Mutating a minibinder against a four-helix bundle protein

The starting design was an 82-residue minibinder that laid two helices against its target, a four-helix bundle protein from the Bacteroidota/Chlorobiota group. All structures and binding effects described here were predicted by computation, and none was measured in a laboratory.

Target sequence: MALNYGEARSAESSRDFLHKMKLCLKELRESIVNMKILKQAQLIKDKEIINRLIDENNQLISIFVASIKTATSKIKNR

Starting binder sequence: QIAEGIRAIDIAASKIQDLLRLLAELSPNMDPRTARKAERSLDSMLDILRKAKQQLKEARDDAEDDEDDDDDDDDRRRRRRR

The two are predicted to dock like this:
């Protein structure tokens, strides 16, 4: 029977999803610090590629922030 | 230093690969458009990191040639073939 399966899995799934999303965001924020240090050291002569890397990382941070806000709202409504 | 830069790139690439694995676990519960954007961004970052690593390897190789292989004459000498 799947009577309670959907509700219990949904609540535990939502907490697990939120936890893993926050872990991803933490990793992305640590990674962008490393990328800025790499840029500041000026070891890569083509600055455009390091700037693109930082821009991509910032876009990912924004995606995960927005997704975490949405997931948090869904948990709070329950 | 160049070696520290290469190590930093390798660490970042490993983290991005781990994020791709996590994203695959997360994607059934994400908006599909958002999941595709995230995957494309992570793939782009890996490609950029590969290019950055190649540039550092070339810089390392050039530095080794300048410091170790120059003969000390009036003119610069290229590497000998023997």
């Amino acid at each position: 029977m799947a009577l309670n399966y959907g509700e219990a899995r949904s609540a535990e799934s939502s907490r697990d999803f939120l936890h893993k999303m926050k872990l991803c965001l933490k990793e992305l924020r640590e990674s962008i610090v490393n990328m800025k240090i790499l840029k500041q050291a000026q070891l890569i002569k083509d600055k455009e590629i390091i700037n693109r890397l930082i821009d991509e990382n910032n876009q990912l941070i924004s995606i995960f922030v927005a997704s975490i806000k949405t997931a948090t709202s869904k948990i709070k409504n329950r | 230093q160049i070696a520290e830069g290469i190590r930093a790139i390798d660490i970042a690439a490993s983290k991005i690969q781990d994020l791709l694995r996590l994203l695959a676990e997360l994607s059934p519960n994400m908006d599909p458009r958002t999941a595709r954007k995230a995957e494309r961004s992570l793939d782009s970052m890996l490609d950029i990191l590969r290019k950055a690593k190649q540039q550092l390897k070339e810089a390392r190789d050039d530095a080794e040639d300048d410091e170790d292989d120059d003969d000390d004459d009036d003119d610069r000498r290229r590497r000998r073939r023997r």

The binder's first helix ran along the target from L38 past L28 and C24 to F17, with salt bridges from binder K15 to target E27 and from binder E25 to target K20. The connecting loop rested on target F17, and the second helix ran back over target I63, L60 and L53 to L43 and I44. Each design below was made by mutating the incumbent, the best binder so far, and was compared with it.

Design 1. M30V/A38L changed a loop methionine that packed on target F17 and a second-helix alanine that only grazed target L60. The design underperformed by a wide margin in silico and was discarded. No reliable pose emerged, so its contacts could not be read. Valine may have been too short to cover the phenylalanine, or leucine too large for its space, but the two effects could not be separated.

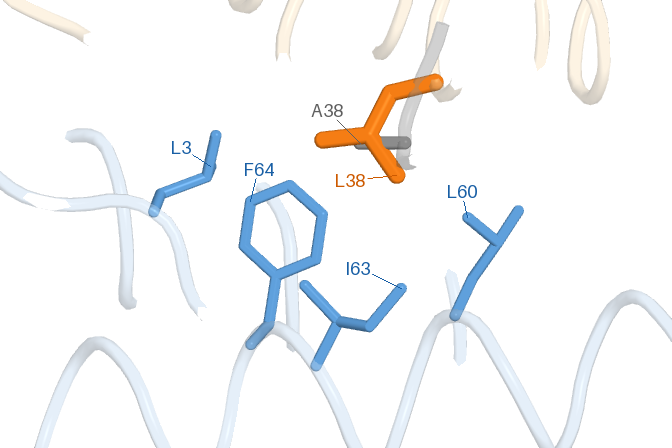
The A38L site with target L3, L60, I63 and F64; in the close-ups the old side chain is gray, the new one orange and target residues blue. Here and below, any dashes link polar atoms that lie close in one sampled model; the text follows the consensus of the predictions, so the two can differ.

Design 2. L42H replaced a second-helix leucine that lay against target L60. Predicted affinity decreased, and the starting design remained the incumbent. The complex could not be modelled with confidence. A plausible explanation is that the polar imidazole ring was a poor partner for a hydrophobic surface.

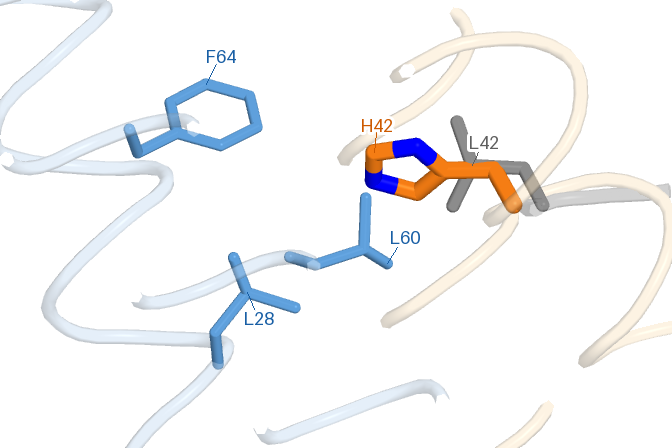
The L42H site with target L28, L60 and F64.

Design 3. A8H altered a first-helix alanine that had no consistent contact with the target. Predicted affinity increased greatly, and this design became the incumbent. H8 hydrogen-bonded to target N34 and packed on target I37. Further along the helix, binder I11 now met target N34 and binder K15 met target E30, although binder D18 came close to the like-charged target E27. Histidine probably helped by spanning a gap that alanine could not, offering a polar nitrogen to the amide and a ring face to the isoleucine.

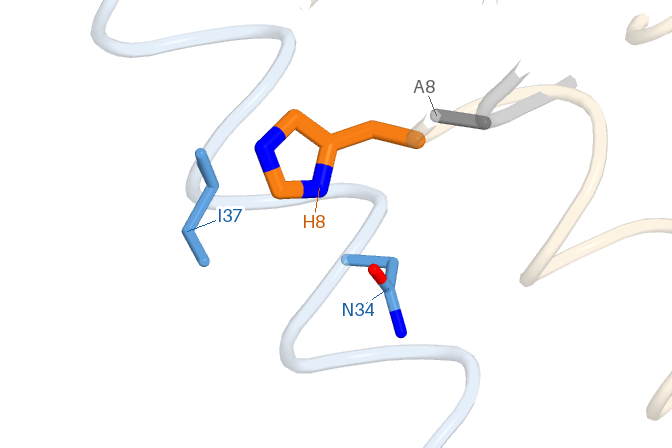
The A8H site with target N34 and I37.

Design 4. A38P/L49F mutated two second-helix residues, the alanine at the edge of target L60 and a leucine packed on target L53. The modelled interaction became much weaker, and neither mutation was kept. There was no dependable pose to inspect. Proline lacks the backbone NH needed within a helix, and phenylalanine may have crowded the interface; either or both could have been responsible.

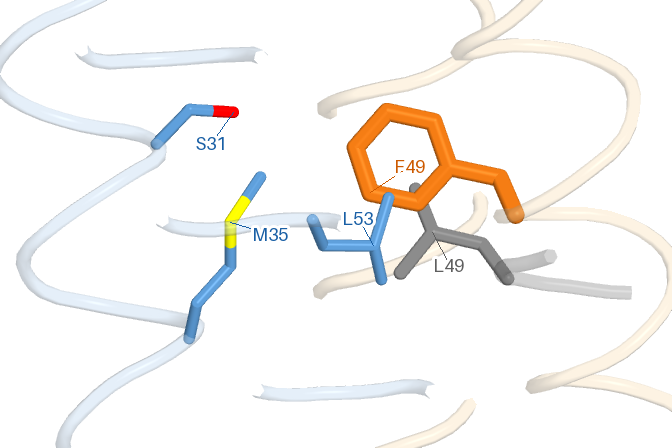
The L49F site with target S31, M35 and L53.

Design 5. S41D replaced a second-helix serine that hydrogen-bonded to target E56 and packed on target L60. It underperformed the incumbent in silico and was dropped. D41 still touched target L60 but lost the hydrogen bond. Binder S44 bonded to target E56 instead, and binder H8 gained contact with target L38. The likely cost was exchanging a hydrogen-bond donor for a negative charge beside a glutamate.

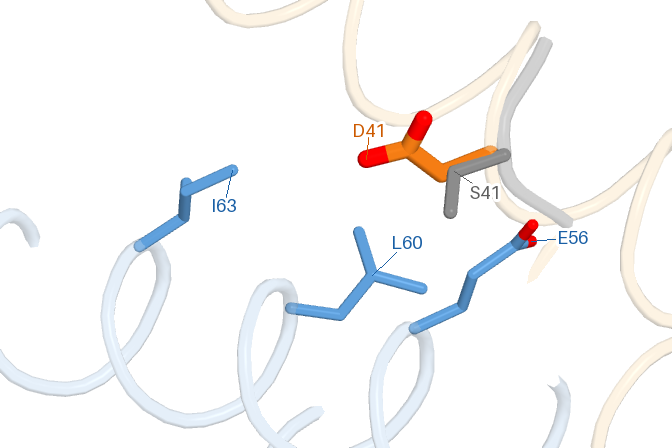
The S41D site with target E56, L60 and I63.

Design 6. I9L exchanged a first-helix isoleucine, packed on target L38, for its isomer. Predicted affinity decreased sharply, so I9 stayed. The leucine hardly reached target L38. Binder H8 now touched that residue but lost target N34 and I37, and binder I11 also lost target N34. New contacts from binder L22 to target K20 and binder M30 to target M21 evidently did not compensate. The branching of isoleucine seemed to matter both for its own packing and for positioning the neighboring histidine.

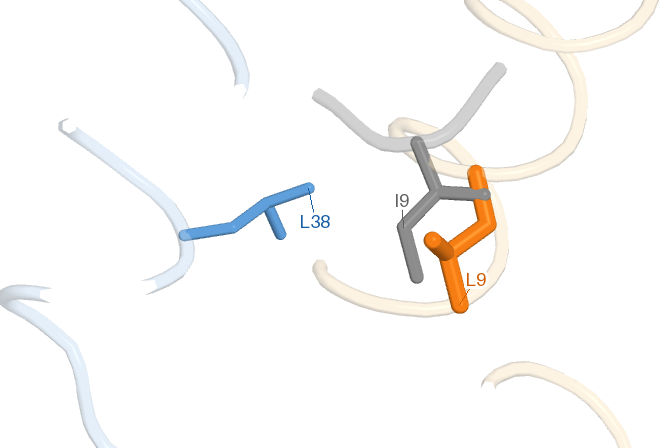
The I9L site with target L38.

Design 7. K37Y changed a second-helix lysine that rested on target I63. The modelled interaction was about as strong as before, and the incumbent stood. Y37 kept that contact, added packing on target L60 and hydrogen-bonded to target Q59. The contacts did not explain why these additions brought no clear gain.

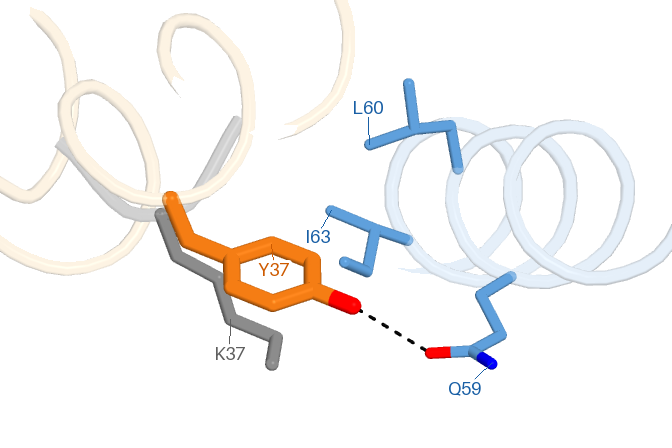
The K37Y site with target Q59, L60 and I63.

Design 8. I48Y replaced a second-helix isoleucine that sat against target I49, R52 and L53. In silico, the design performed on a par with the incumbent and was not adopted. Tyrosine touched the same residues, while binder H8 gained target L38 and binder L56 lost target I44. This position apparently had room for a ring but drew no net benefit from it.

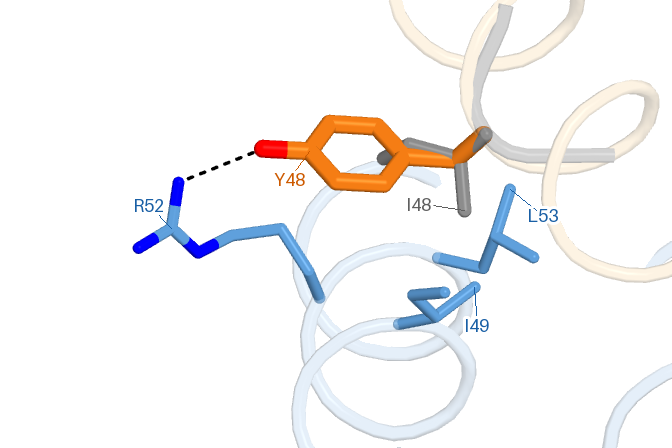
The I48Y site with target I49, R52 and L53.

Design 9. K15N shortened a first-helix lysine that formed salt bridges with target E27 and E30 and packed on target E30 and S31. The design outperformed the incumbent in silico and took its place. N15 packed on target S31, and the salt bridges were gone. The contacts alone did not account for the gain. Exposed salt bridges often contribute little, and a compact amide may have fitted this polar patch at less cost than a long, flexible lysine.

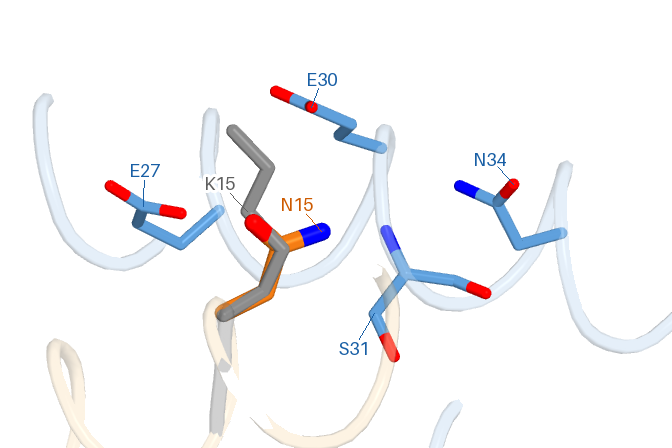
The K15N site with target E27, E30, S31 and N34.

Design 10. K37R returned to the binder lysine lying on target I63. Predicted affinity was essentially unchanged, and lysine was retained. Arginine made the same contact. Together with K37Y, this suggested that the position accepted various large side chains, with or without a charge.

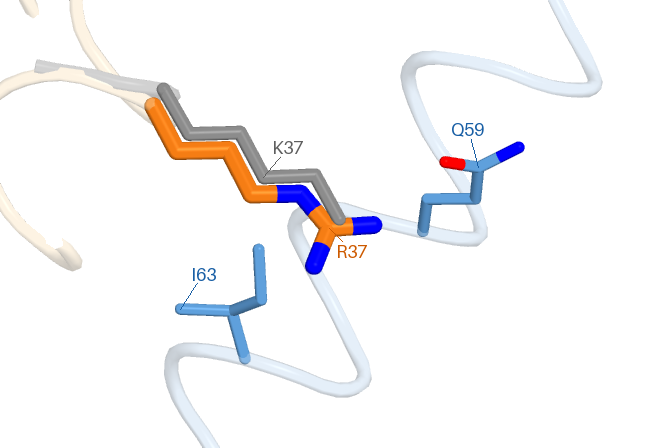
The K37R site with target Q59 and I63.

Design 11. L19T/E25V changed two first-helix residues, a leucine packed on target C24, E27 and L28 and the glutamate paired with target K20. The modelled interaction grew stronger, and both mutations passed into the new incumbent. T19 kept target C24 and L28 but left target E27, on which binder D18 now packed. V25 lay against target K20 without a salt bridge. Smaller side chains may have let the helix settle more snugly, with valine meeting the hydrocarbon part of the lysine, but neither mutation could be credited alone.

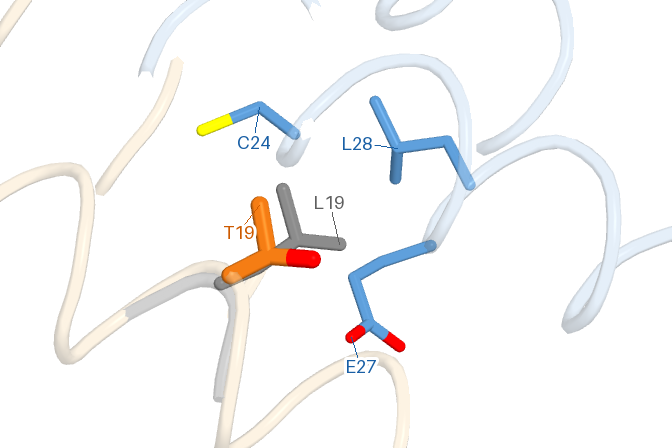
The L19T site with target C24, E27 and L28.

Design 12. A12L enlarged a first-helix alanine that packed on target M35. Predicted affinity decreased, and the mutation was rejected. L12 touched target S31 and N34 as well as M35. However, binder H8 lost its hydrogen bond to target N34, binder I11 lost its packing there, and binder N15 lost a hydrogen bond it made to target E27 in the incumbent. The added bulk probably wedged the helices apart at the expense of its neighbors.

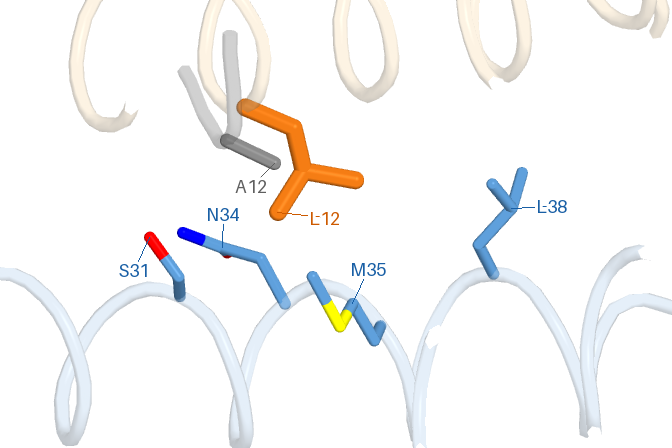
The A12L site with target S31, N34, M35 and L38.

Design 13. Q1S changed the binder's N-terminal residue, which only brushed target L43. The modelled interaction held steady, and the incumbent was kept. Serine made equally little contact, as might be expected at a loose chain end.

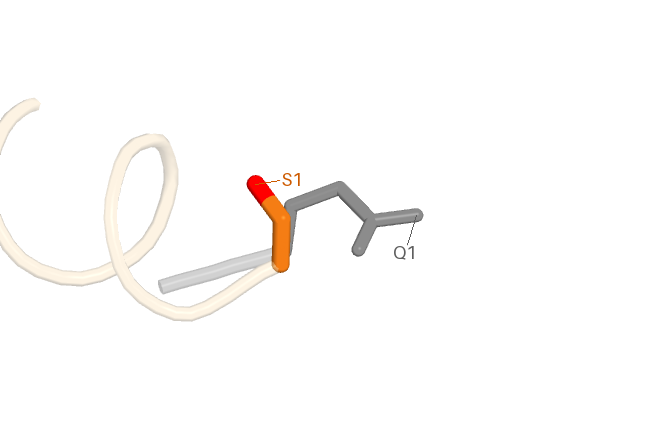
The Q1S site, with no target residue near enough to be drawn.

Design 14. R82Q removed the side-chain charge from the binder's C-terminal residue, which had no stable contact with the target. The design roughly matched the incumbent in silico and was set aside. Glutamine found no steady partner either, suggesting that this position lay outside the interface.

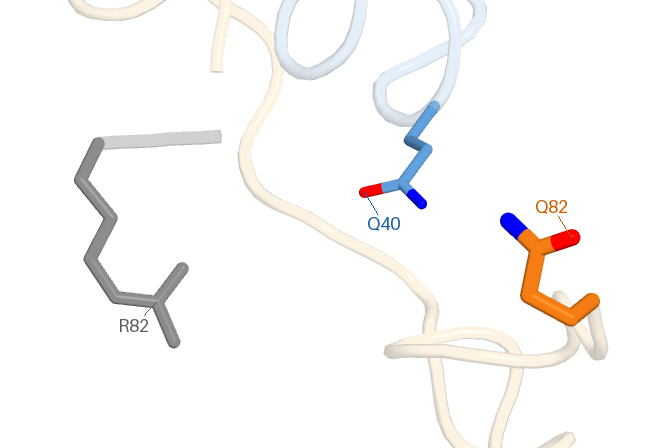
The R82Q site with target Q40, the old binder laid onto the new pose.

Design 15. D18K/L26I mutated two first-helix residues, the aspartate lying against the like-charged target E27 and a leucine packed on target F17, K20 and M21. Predicted affinity stayed about level, so neither was carried forward. K18 packed on target E27 without forming a salt bridge, and I26 kept the leucine's partners. The repulsion may have cost little to begin with, although opposing effects of the two mutations could not be excluded.

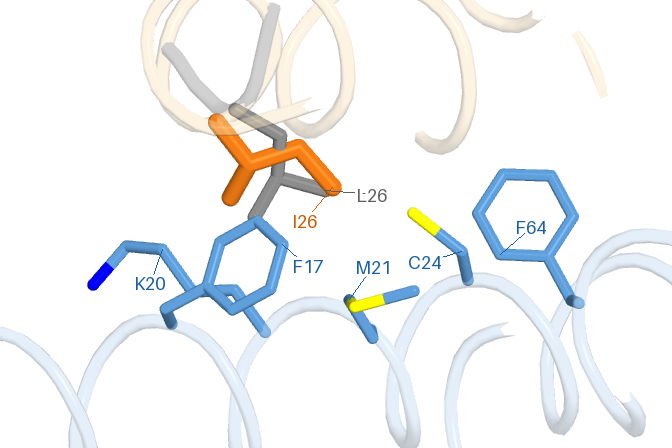
The L26I site with target F17, K20, M21, C24 and F64.

Design 16. I2T/L56V replaced a first-helix isoleucine that skimmed target L43 and a second-helix leucine that packed on target L43 and I44. The modelled interaction showed no clear change, and the incumbent remained. T2 was just as marginal a contact, while V56 kept target L43 but lost I44. This end of the interface appeared to tolerate smaller side chains.

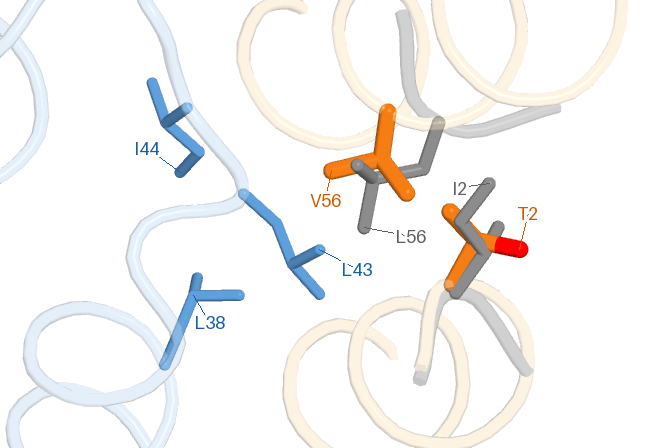
The I2T and L56V sites with target L38, L43 and I44.

The best binder overall was design 11, carrying A8H/K15N/L19T/E25V. It far outperformed the starting design in silico, and its interface was predicted with confidence.

Final binder sequence: QIAEGIRHIDIAASNIQDTLRLLAVLSPNMDPRTARKAERSLDSMLDILRKAKQQLKEARDDAEDDEDDDDDDDDRRRRRRR

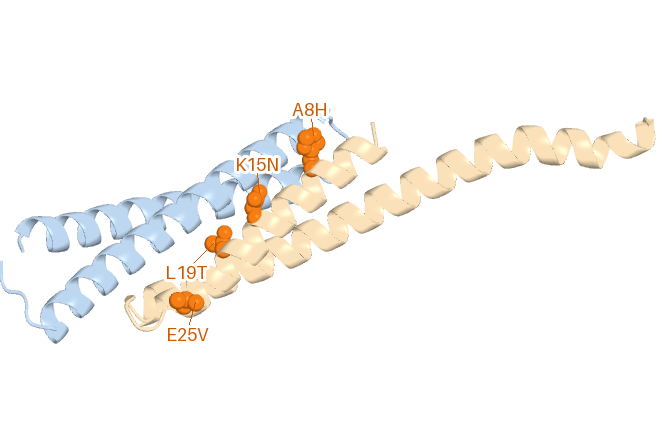
The final complex, with the target pale blue, the binder pale orange and the side chains that differ from the start as orange spheres.

The predictions favored a closely fitted first helix, where all the retained mutations lay. They favored histidine at binder position 8 to engage target N34 and I37, isoleucine at 9 against target L38, and a small residue at 12 against target M35. At 15 they preferred asparagine, which in the final model hydrogen-bonded to target E27, E30 and the backbone of S31. Binder T19 and V25 were favored as a pair, over target C24, L28 and K20. Binder L22, L26 and M30 continued the nonpolar packing toward target F17, though their individual contributions were not isolated.

On the second helix, the predictions favored serine over aspartate at binder position 41, beside target E56, and leucine over histidine at 42, against target L60. Binder M45, I48 and L49 covered target L53. Binder positions 37 and 48 and both termini tolerated the substitutions tried. The changes to avoid, on these predictions, were leucine at binder 9 or 12, an acid at 41, a polar ring at 42, and the pairs M30V/A38L and A38P/L49F. Overall, the modelled interaction gained more from side chains that fitted without displacing their neighbors than from keeping salt bridges or simply adding contacts.